Engineer: Which surface of the target, Immunity protein 50 from Clostridium, does this 83-residue helical minibinder cover?

Target: MKLYDLIKNYDFHDSSVEDLQYDKINKNIVIDIELCNWRQKGYKKDEPEIVLCKLVFSGVEKYTIKPDCKKFGDDEILNVVVNSGEDILHMVLLTSKQEVKNIEILANDVEIKFI

Starting binder: NRRERRRKRLREYRNGLFKIVGILKDEFNDLMNELHEAFIETVPPGSKEAHEAFQEFSYEAYKAFVEVIKVIEKILEELEKQQ

Predicted structure:
């Protein structure tokens, strides 16, 4: 799907990033997420509150993170922003030490895979 | 264990002691989403410079917001102890 469609269909607020792997050669990023299912449209109380998923970005032309870091785990997603018609995604994370990370991804496509 | 602690924390933001913090996070995100759209519309779509500037702005803005969150959470914890 387009990056804009991802954030229209899913609310990542309060979810956590458990891992991020950037393969620069194959131009993909895989983000392991503990998704807050209770924030999703159509959530029913008989469903799990937390579900595991992966975001698989393909055609990745740019990945930056501010500040520089390669370690992920228990990083709360504060917000995800994509402008309509653009292939650029911004993600704001809050670490367990209450430090901010700001990610920018330029990618052609994204897929969400539930585990 | 870690997943269970996270679930407990999320319930505090949803319905518990930190509900006002959860509300503030949602409202701040709405503001940042509007500012993102306005910022990108000021220059040609997909401009590298605009997105780099927004990334810097967003990083600084969320750092400041997190400091506000820390203060509010501390105040709420102290109020709970007085009961």
């Amino acid at each position: 799907m387009k990056l804009y469609d991802l954030i229209k269909n899913y609310d990542f607020h309060d979810s956590s990033v458990e891992d991020l792997q950037y393969d620069k050669i194959n131009k993909n990023i895989v983000i392991d997420i503990e998704l807050c299912n209770w924030r999703q449209k159509g959530y029913k109380k008989d469903e799990p509150e937390i579900v595991l998923c992966k975001l698989v970005f393909s055609g990745v032309e740019k990945y930056t993170i501010k500040p520089d870091c390669k370690k992920f785990g228990d990083d709360e997603i504060l917000n995800v922003v994509v402008n309509s018609g653009e292939d650029i995604l911004h993600m704001v994370l809050l670490t367990s030490k209450q430090e901010v990370k700001n990610i920018e991804i330029l990618a052609n496509d994204v897929e969400i895979k539930f585990i | 264990n870690r997943r269970e602690r996270r679930r407990k924390r999320l319930r505090e933001y949803r319905n518990g002691l930190f509900k006002i913090v959860g509300i503030l996070k949602d409202e701040f995100n709405d503001l940042m989403n509007e500012l993102h759209e306005a910022f990108i519309e000021t220059v040609p779509p997909g401009s590298k410079e605009a997105h780099e500037a927004f990334q810097e702005f967003s990083y600084e803005a969320y750092k400041a917001f997190v400091e506000v969150i820390k203060v509010i959470e501390k105040i709420l914890e102290e109020l709970e102890k007085q009961q």

Analyst: Mostly strands. Binder helix 1 lies against the target's acidic Asp14, Glu34 and Glu49, helix 2 crosses its Asn79, and helix 3 covers its Leu78, Val92 and Val100. All structures and outcomes here are computed predictions, unverified by measurement.

Engineer: One variant changes binder leucine 10 to histidine, arginine 11 to isoleucine and glutamate 56 to arginine. Leu10 touches target Asp14 and Cys36; the others pair with target Glu49 and Lys66. Would that compromise the hold?

Analyst: Unlikely; it probably stays the same. His10 meets target Asp14 and Trp38. Both salt bridges disappear, suggesting they are dispensable.

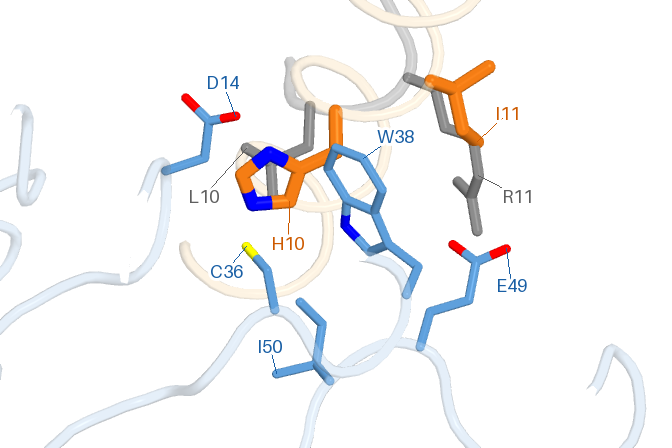
Leucine 10 to histidine and arginine 11 to isoleucine (old gray, new orange) near target Asp14, Trp38 and Glu49 (blue). The close-ups each come from a single predicted structure, whose polar contacts are dashed; the text counts only contacts that most of the models share.

Engineer: Lys70 rests against target Gln98. Is lysine 70 to asparagine neutral?

Analyst: Yes, predicted neutral. The shorter asparagine only grazes Gln98, so that contact probably contributes little.

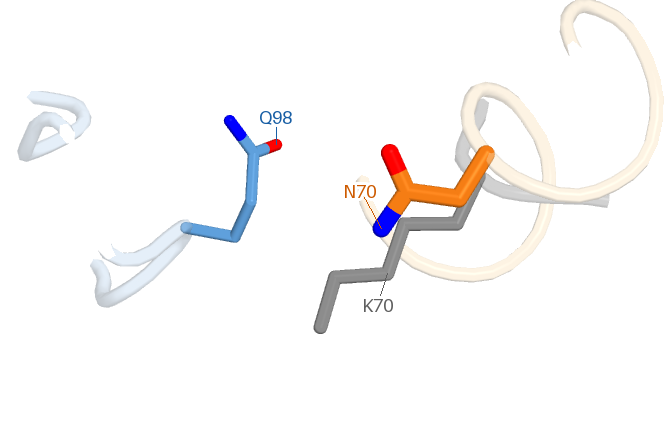
Lysine 70 to asparagine beside target Gln98.

Engineer: Where does a variant with arginine 6 to tryptophan, asparagine 29 to tyrosine and glycine 46 to asparagine land? Arg6 pairs with target Glu34, Asn29 hydrogen-bonds to target Leu78's backbone, and Gly46 to target Glu86.

Analyst: Far below the working design, with no reliable binding arrangement predicted. Bulky rings may disrupt these polar contacts, but no single change can be blamed.

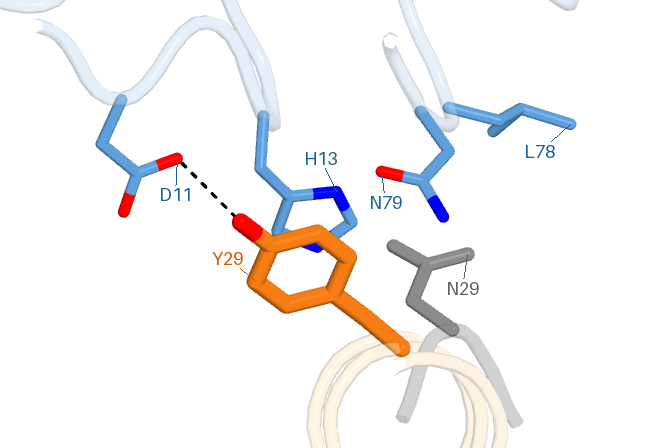
Asparagine 29 to tyrosine near target His13, Leu78 and Asn79.

Engineer: Which way do arginine 6 to tyrosine, arginine 11 to histidine and glutamate 52 to phenylalanine push binding? The originals pair with target Glu34, Glu49 and Lys62.

Analyst: Downward, in the prediction. Phe52 touches Lys62, but Tyr6 and His11 find no lasting partner, and binder Arg3 loses Glu34. Helix 1 plausibly needs positive charge against this acidic patch.

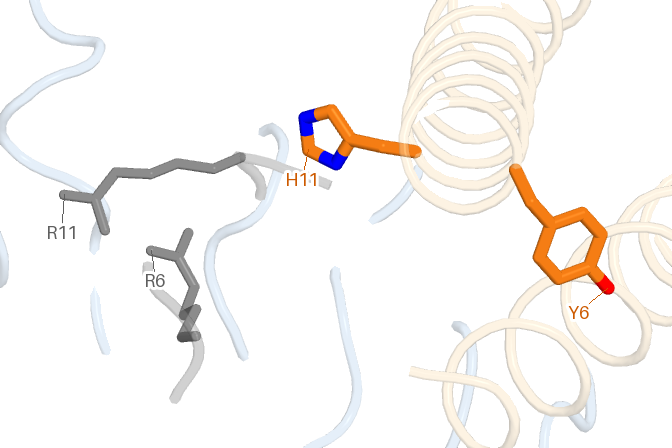
Arginine 6 to tyrosine and arginine 11 to histidine, with the old binder overlaid on the new pose.

Engineer: Leu10 touches target Asp14 and Cys36, Lys48 grazes target Lys62, and His51 hydrogen-bonds to target Glu86 and His90. Leucine 10 to histidine, lysine 48 to glutamate and histidine 51 to valine would impair recognition. True?

Analyst: Not true; predicted recognition stays steady. Glu48 and Val51 sit free, while His10 bonds to Asp14's backbone and touches target Trp38, perhaps compensating.

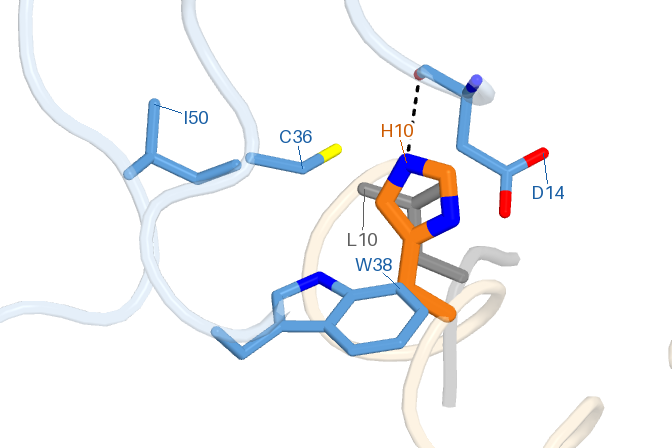
Leucine 10 to histidine near target Asp14, Cys36 and Trp38.

Engineer: Ser58 hydrogen-bonds to target Asn102. Is serine 58 to arginine enhancing, neutral or detrimental?

Analyst: Enhancing for predicted affinity, so this becomes the working design. Arg58 bonds to target Asn79 and the His90 backbone, and lies against target Val81. Its length probably reaches polar groups that serine cannot.

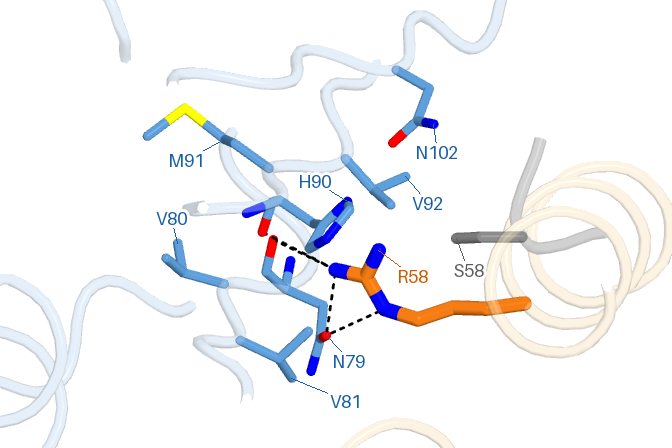
Serine 58 to arginine near target Asn79, Val81, His90 and Asn102.

Engineer: Would tyrosine 59 to phenylalanine, glutamate 73 to aspartate and isoleucine 75 to glutamate compromise the hold? Tyr59 covers target Lys66, Val100 and Asn102, Glu73 grazes target Gln98, and Ile75 has no target partner.

Analyst: Yes, likely. Phe59 keeps those neighbors and Asp73 bonds to Gln98, yet binder Arg3 loses target Glu34. Putting charge at a hydrophobic position might disturb the binder's own packing.

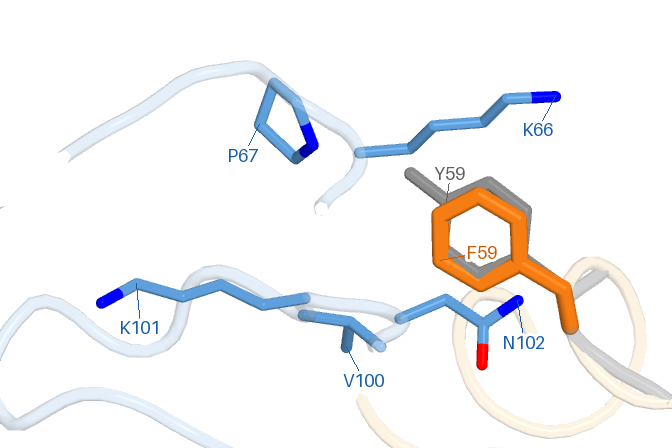
Tyrosine 59 to phenylalanine near target Lys66, Val100 and Asn102.

Engineer: Glu41 makes no lasting target contact. Is glutamate 41 to alanine neutral?

Analyst: Yes, as modelled. Alanine makes none either, which probably explains it.

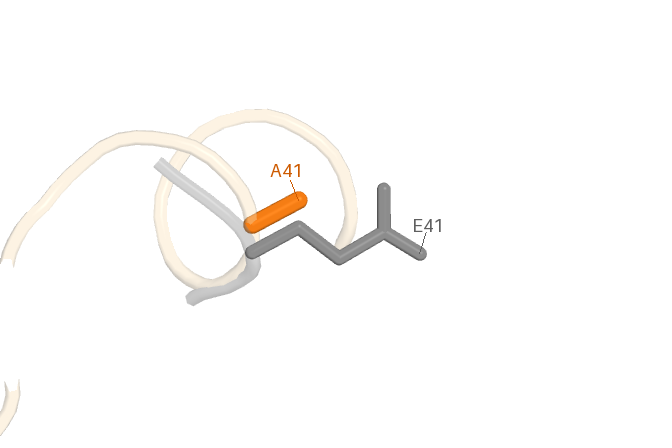
Glutamate 41 to alanine, with no target residue nearby.

Engineer: Where do arginine 3 to tyrosine, arginine 7 to valine and arginine 11 to asparagine land? Arg3 and Arg7 pair with target Glu34; Arg11 is now unengaged.

Analyst: Far below the working design in predicted binding. None of the replacements holds the target, and binder Arg6 also loses Glu34. The arginines appear to anchor helix 1 together.

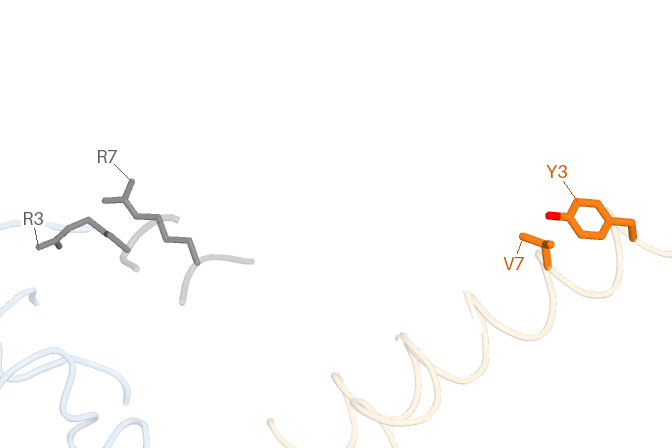
Arginine 3 to tyrosine and arginine 7 to valine, with the old binder overlaid on the new pose.

Engineer: Arg3 pairs with target Glu34, while Lys70 touches target Gln98 and Glu73 grazes it. Arginine 3 to glutamine, lysine 70 to arginine and glutamate 73 to proline would impair recognition. True?

Analyst: True; predicted recognition falls sharply. Arg70 keeps Gln98, but Gln3 and Pro73 are unengaged, and binder Arg6 loses Glu34. Lost charge, proline distorting helix 3, or both could be responsible.

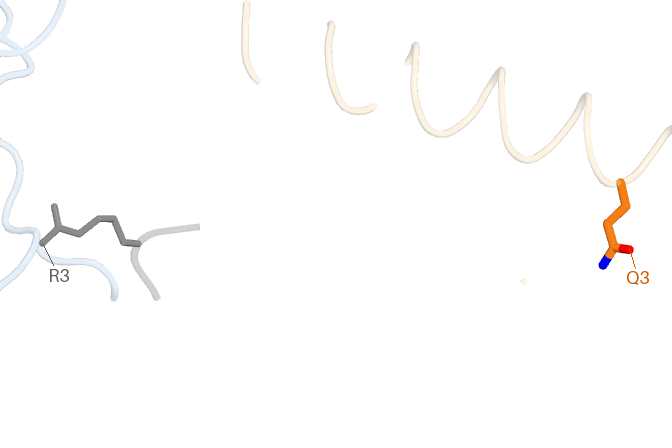
Arginine 3 to glutamine, with the old binder overlaid on the new pose.

Engineer: How would you classify tyrosine 59 to phenylalanine alone, where the ring meets target Lys66, Val100 and Asn102?

Analyst: Neutral for computed affinity. Phe59 retains those contacts and adds target Lys101, so the hydroxyl seems unnecessary. The earlier setback with Phe59 therefore probably involves binder position 73 or 75.

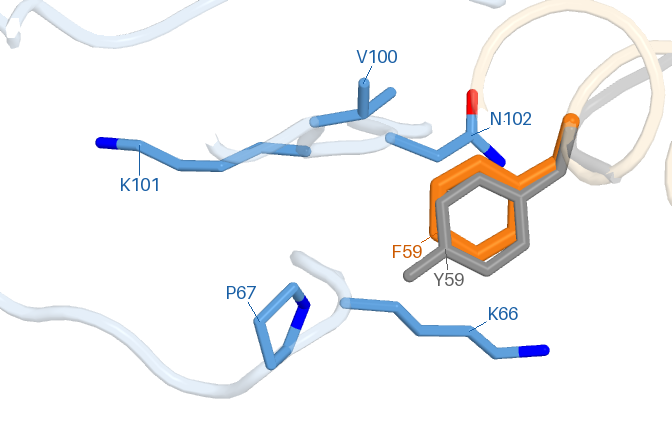
Tyrosine 59 to phenylalanine beside target Lys66, Val100 and Lys101.

Engineer: Lys63 leans on target Val100. Would lysine 63 to phenylalanine compromise the hold?

Analyst: Yes, it likely would. Phe63 still touches Val100. Elsewhere binder Lys25 loses its salt bridge to target Asp14, but the contacts offer no clear explanation.

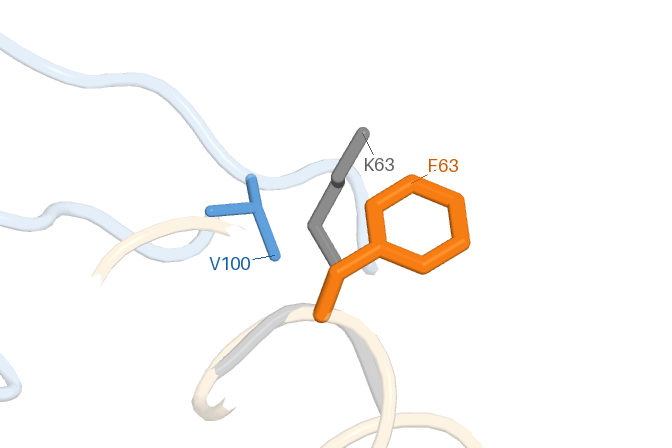
Lysine 63 to phenylalanine beside target Val100.

Engineer: Are asparagine 33 to threonine, histidine 51 to tyrosine and tyrosine 62 to phenylalanine neutral together? Asn33 and Tyr62 hydrogen-bond to target Asn79, Tyr62 also covers target Leu78 and Val92, and His51 now grazes target Asn83.

Analyst: No, they are predicted to be beneficial, and all join the working design. Thr33 keeps the Asn79 bond and adds target Val81, Tyr51 bonds to target His90, and Phe62 preserves the ring's packing. A closer fit may help, though the credit cannot be divided.

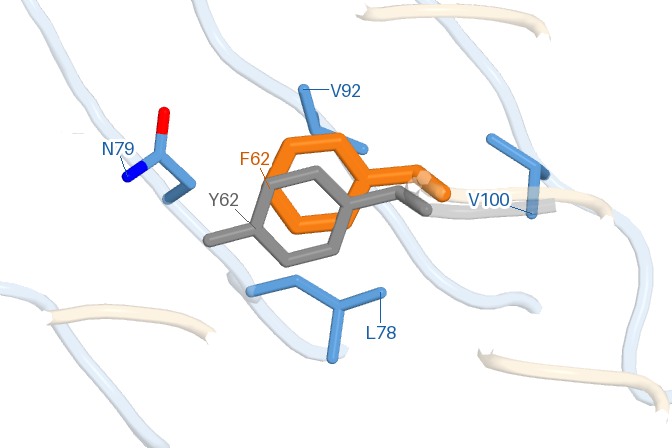
Tyrosine 62 to phenylalanine near target Leu78, Asn79 and Val92.

Engineer: Where do binder asparagine 15 to serine, glutamate 34 to alanine and isoleucine 72 to leucine land? None of the originals engages the target.

Analyst: On par with the working design, by prediction, presumably because the replacements also stay out of the interface.

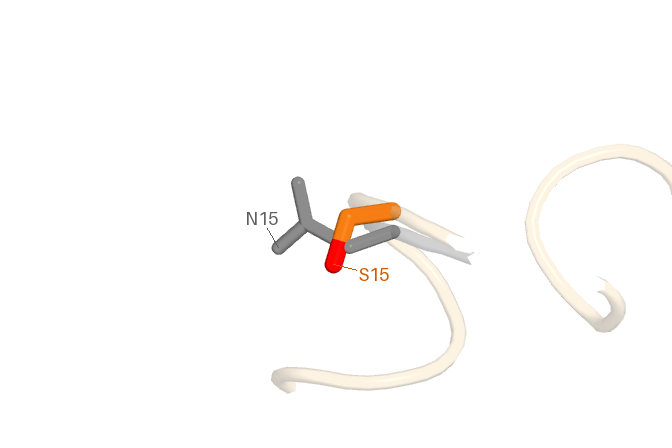
Asparagine 15 to serine, with no target residue nearby.

Engineer: Tyr59 still covers target Lys66, Val100 and Asn102. Which way does tyrosine 59 to lysine push binding?

Analyst: Downward, as modelled. Lys59 keeps Asn102 but loses Val100 and sits near the positive Lys66, whose salt bridge with binder Glu56 breaks. Since phenylalanine is tolerated, repulsion and lost ring packing are likely causes.

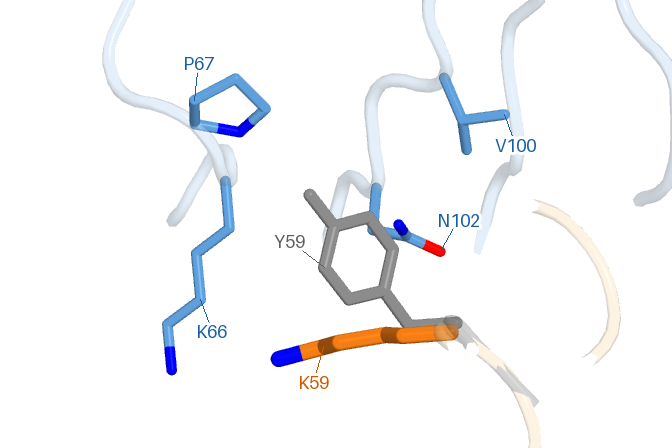
Tyrosine 59 to lysine near target Lys66, Val100 and Asn102.

Engineer: Lys25 pairs with target Glu76; Glu41 and Ser47 lack target partners. Lysine 25 to arginine, glutamate 41 to alanine and serine 47 to glutamate would impair recognition. True?

Analyst: Not true; predicted recognition improves, making this the working design. Arg25 bridges target Asp14 and Glu76, while Ala41 and Glu47 stay free. Binder Arg9 also gains Glu76, though Tyr51 loses target His90. Arginine's broad charged tip is a plausible cause, but no variant isolates it.

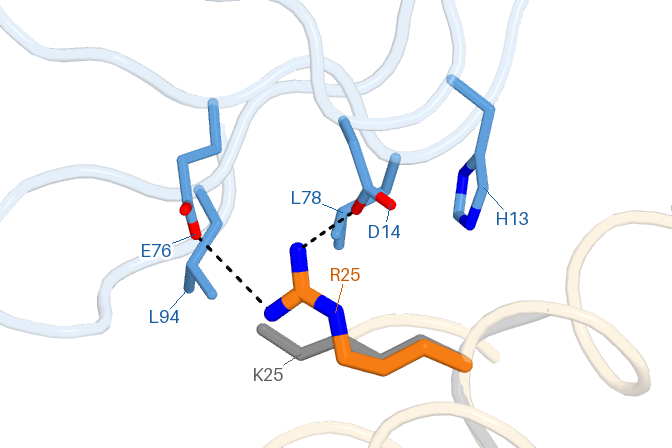
Lysine 25 to arginine near target Asp14 and Glu76.

Engineer: Asn29 now touches target His13 and hydrogen-bonds to target Asn79. Is asparagine 29 to methionine enhancing, neutral or detrimental?

Analyst: Strongly detrimental to predicted affinity. Met29 keeps His13 but loses the hydrogen bond. This site probably needs a compact polar group, consistent with the earlier variant carrying Tyr29.

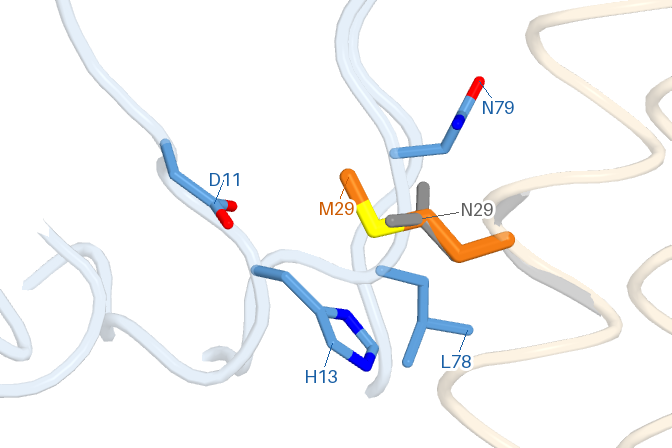
Asparagine 29 to methionine near target His13 and Asn79.

Engineer: Would arginine 14 to lysine, histidine 36 to leucine and proline 45 to asparagine compromise the hold? Arg14 meets target Trp38 and Glu49, His36 meets target Val81, Val82 and Asn83, and Pro45 touches target Glu86.

Analyst: Yes, likely severely. Lys14 keeps only Trp38, Leu36 only Val81, and Asn45 disengages. Losing the Glu49 salt bridge and Asn83 hydrogen bond may contribute, but their shares are unknown.

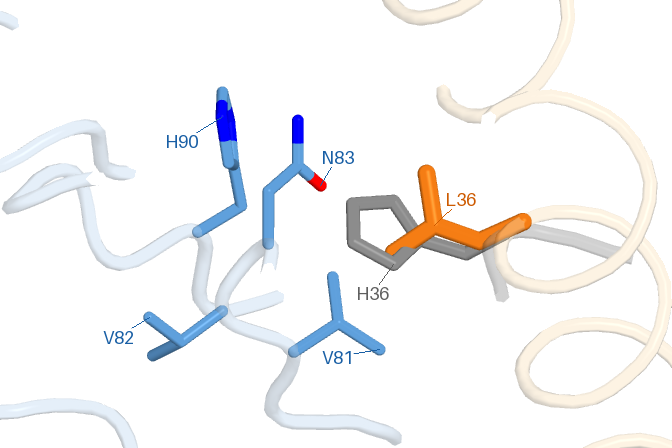
Histidine 36 to leucine near target Val81, Val82 and Asn83.

Engineer: Which design is best overall?

Analyst: The one carrying Arg25, Thr33, Ala41, Glu47, Tyr51, Arg58 and Phe62. It is predicted to bind far better than the start, with a confidently modelled interface.

Final binder: NRRERRRKRLREYRNGLFKIVGILRDEFNDLMTELHEAFIATVPPGEKEAYEAFQEFRYEAFKAFVEVIKVIEKILEELEKQQ

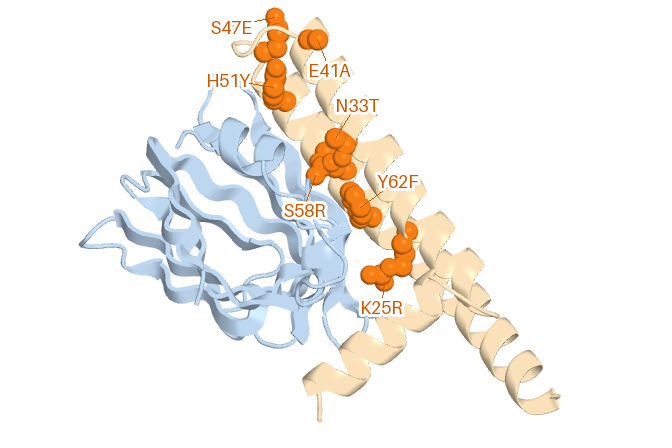
The final complex, target pale blue and binder pale orange, with changed side chains as orange spheres.

Engineer: What does this target want from a binder?

Analyst: The predictions favor arginines at binder positions 3, 6 and 25, facing the target's acidic Glu34, Asp14 and Glu76. Around target Asn79 they favor hydrogen bonders: compact Asn29, Thr33 and long Arg58, the only change that helps when tried alone. Aromatic rings at binder positions 59 and 62 suit the target's Val100, Leu78 and Val92, apparently without needing hydroxyls.

They disfavor stripping helix 1 of arginines, methionine at binder position 29, lysine at 59 and phenylalanine at 63. Less certainly, because the changes come in groups, they favor keeping binder Arg14, His36 and Pro45, and avoiding proline at 73 or glutamate at 75.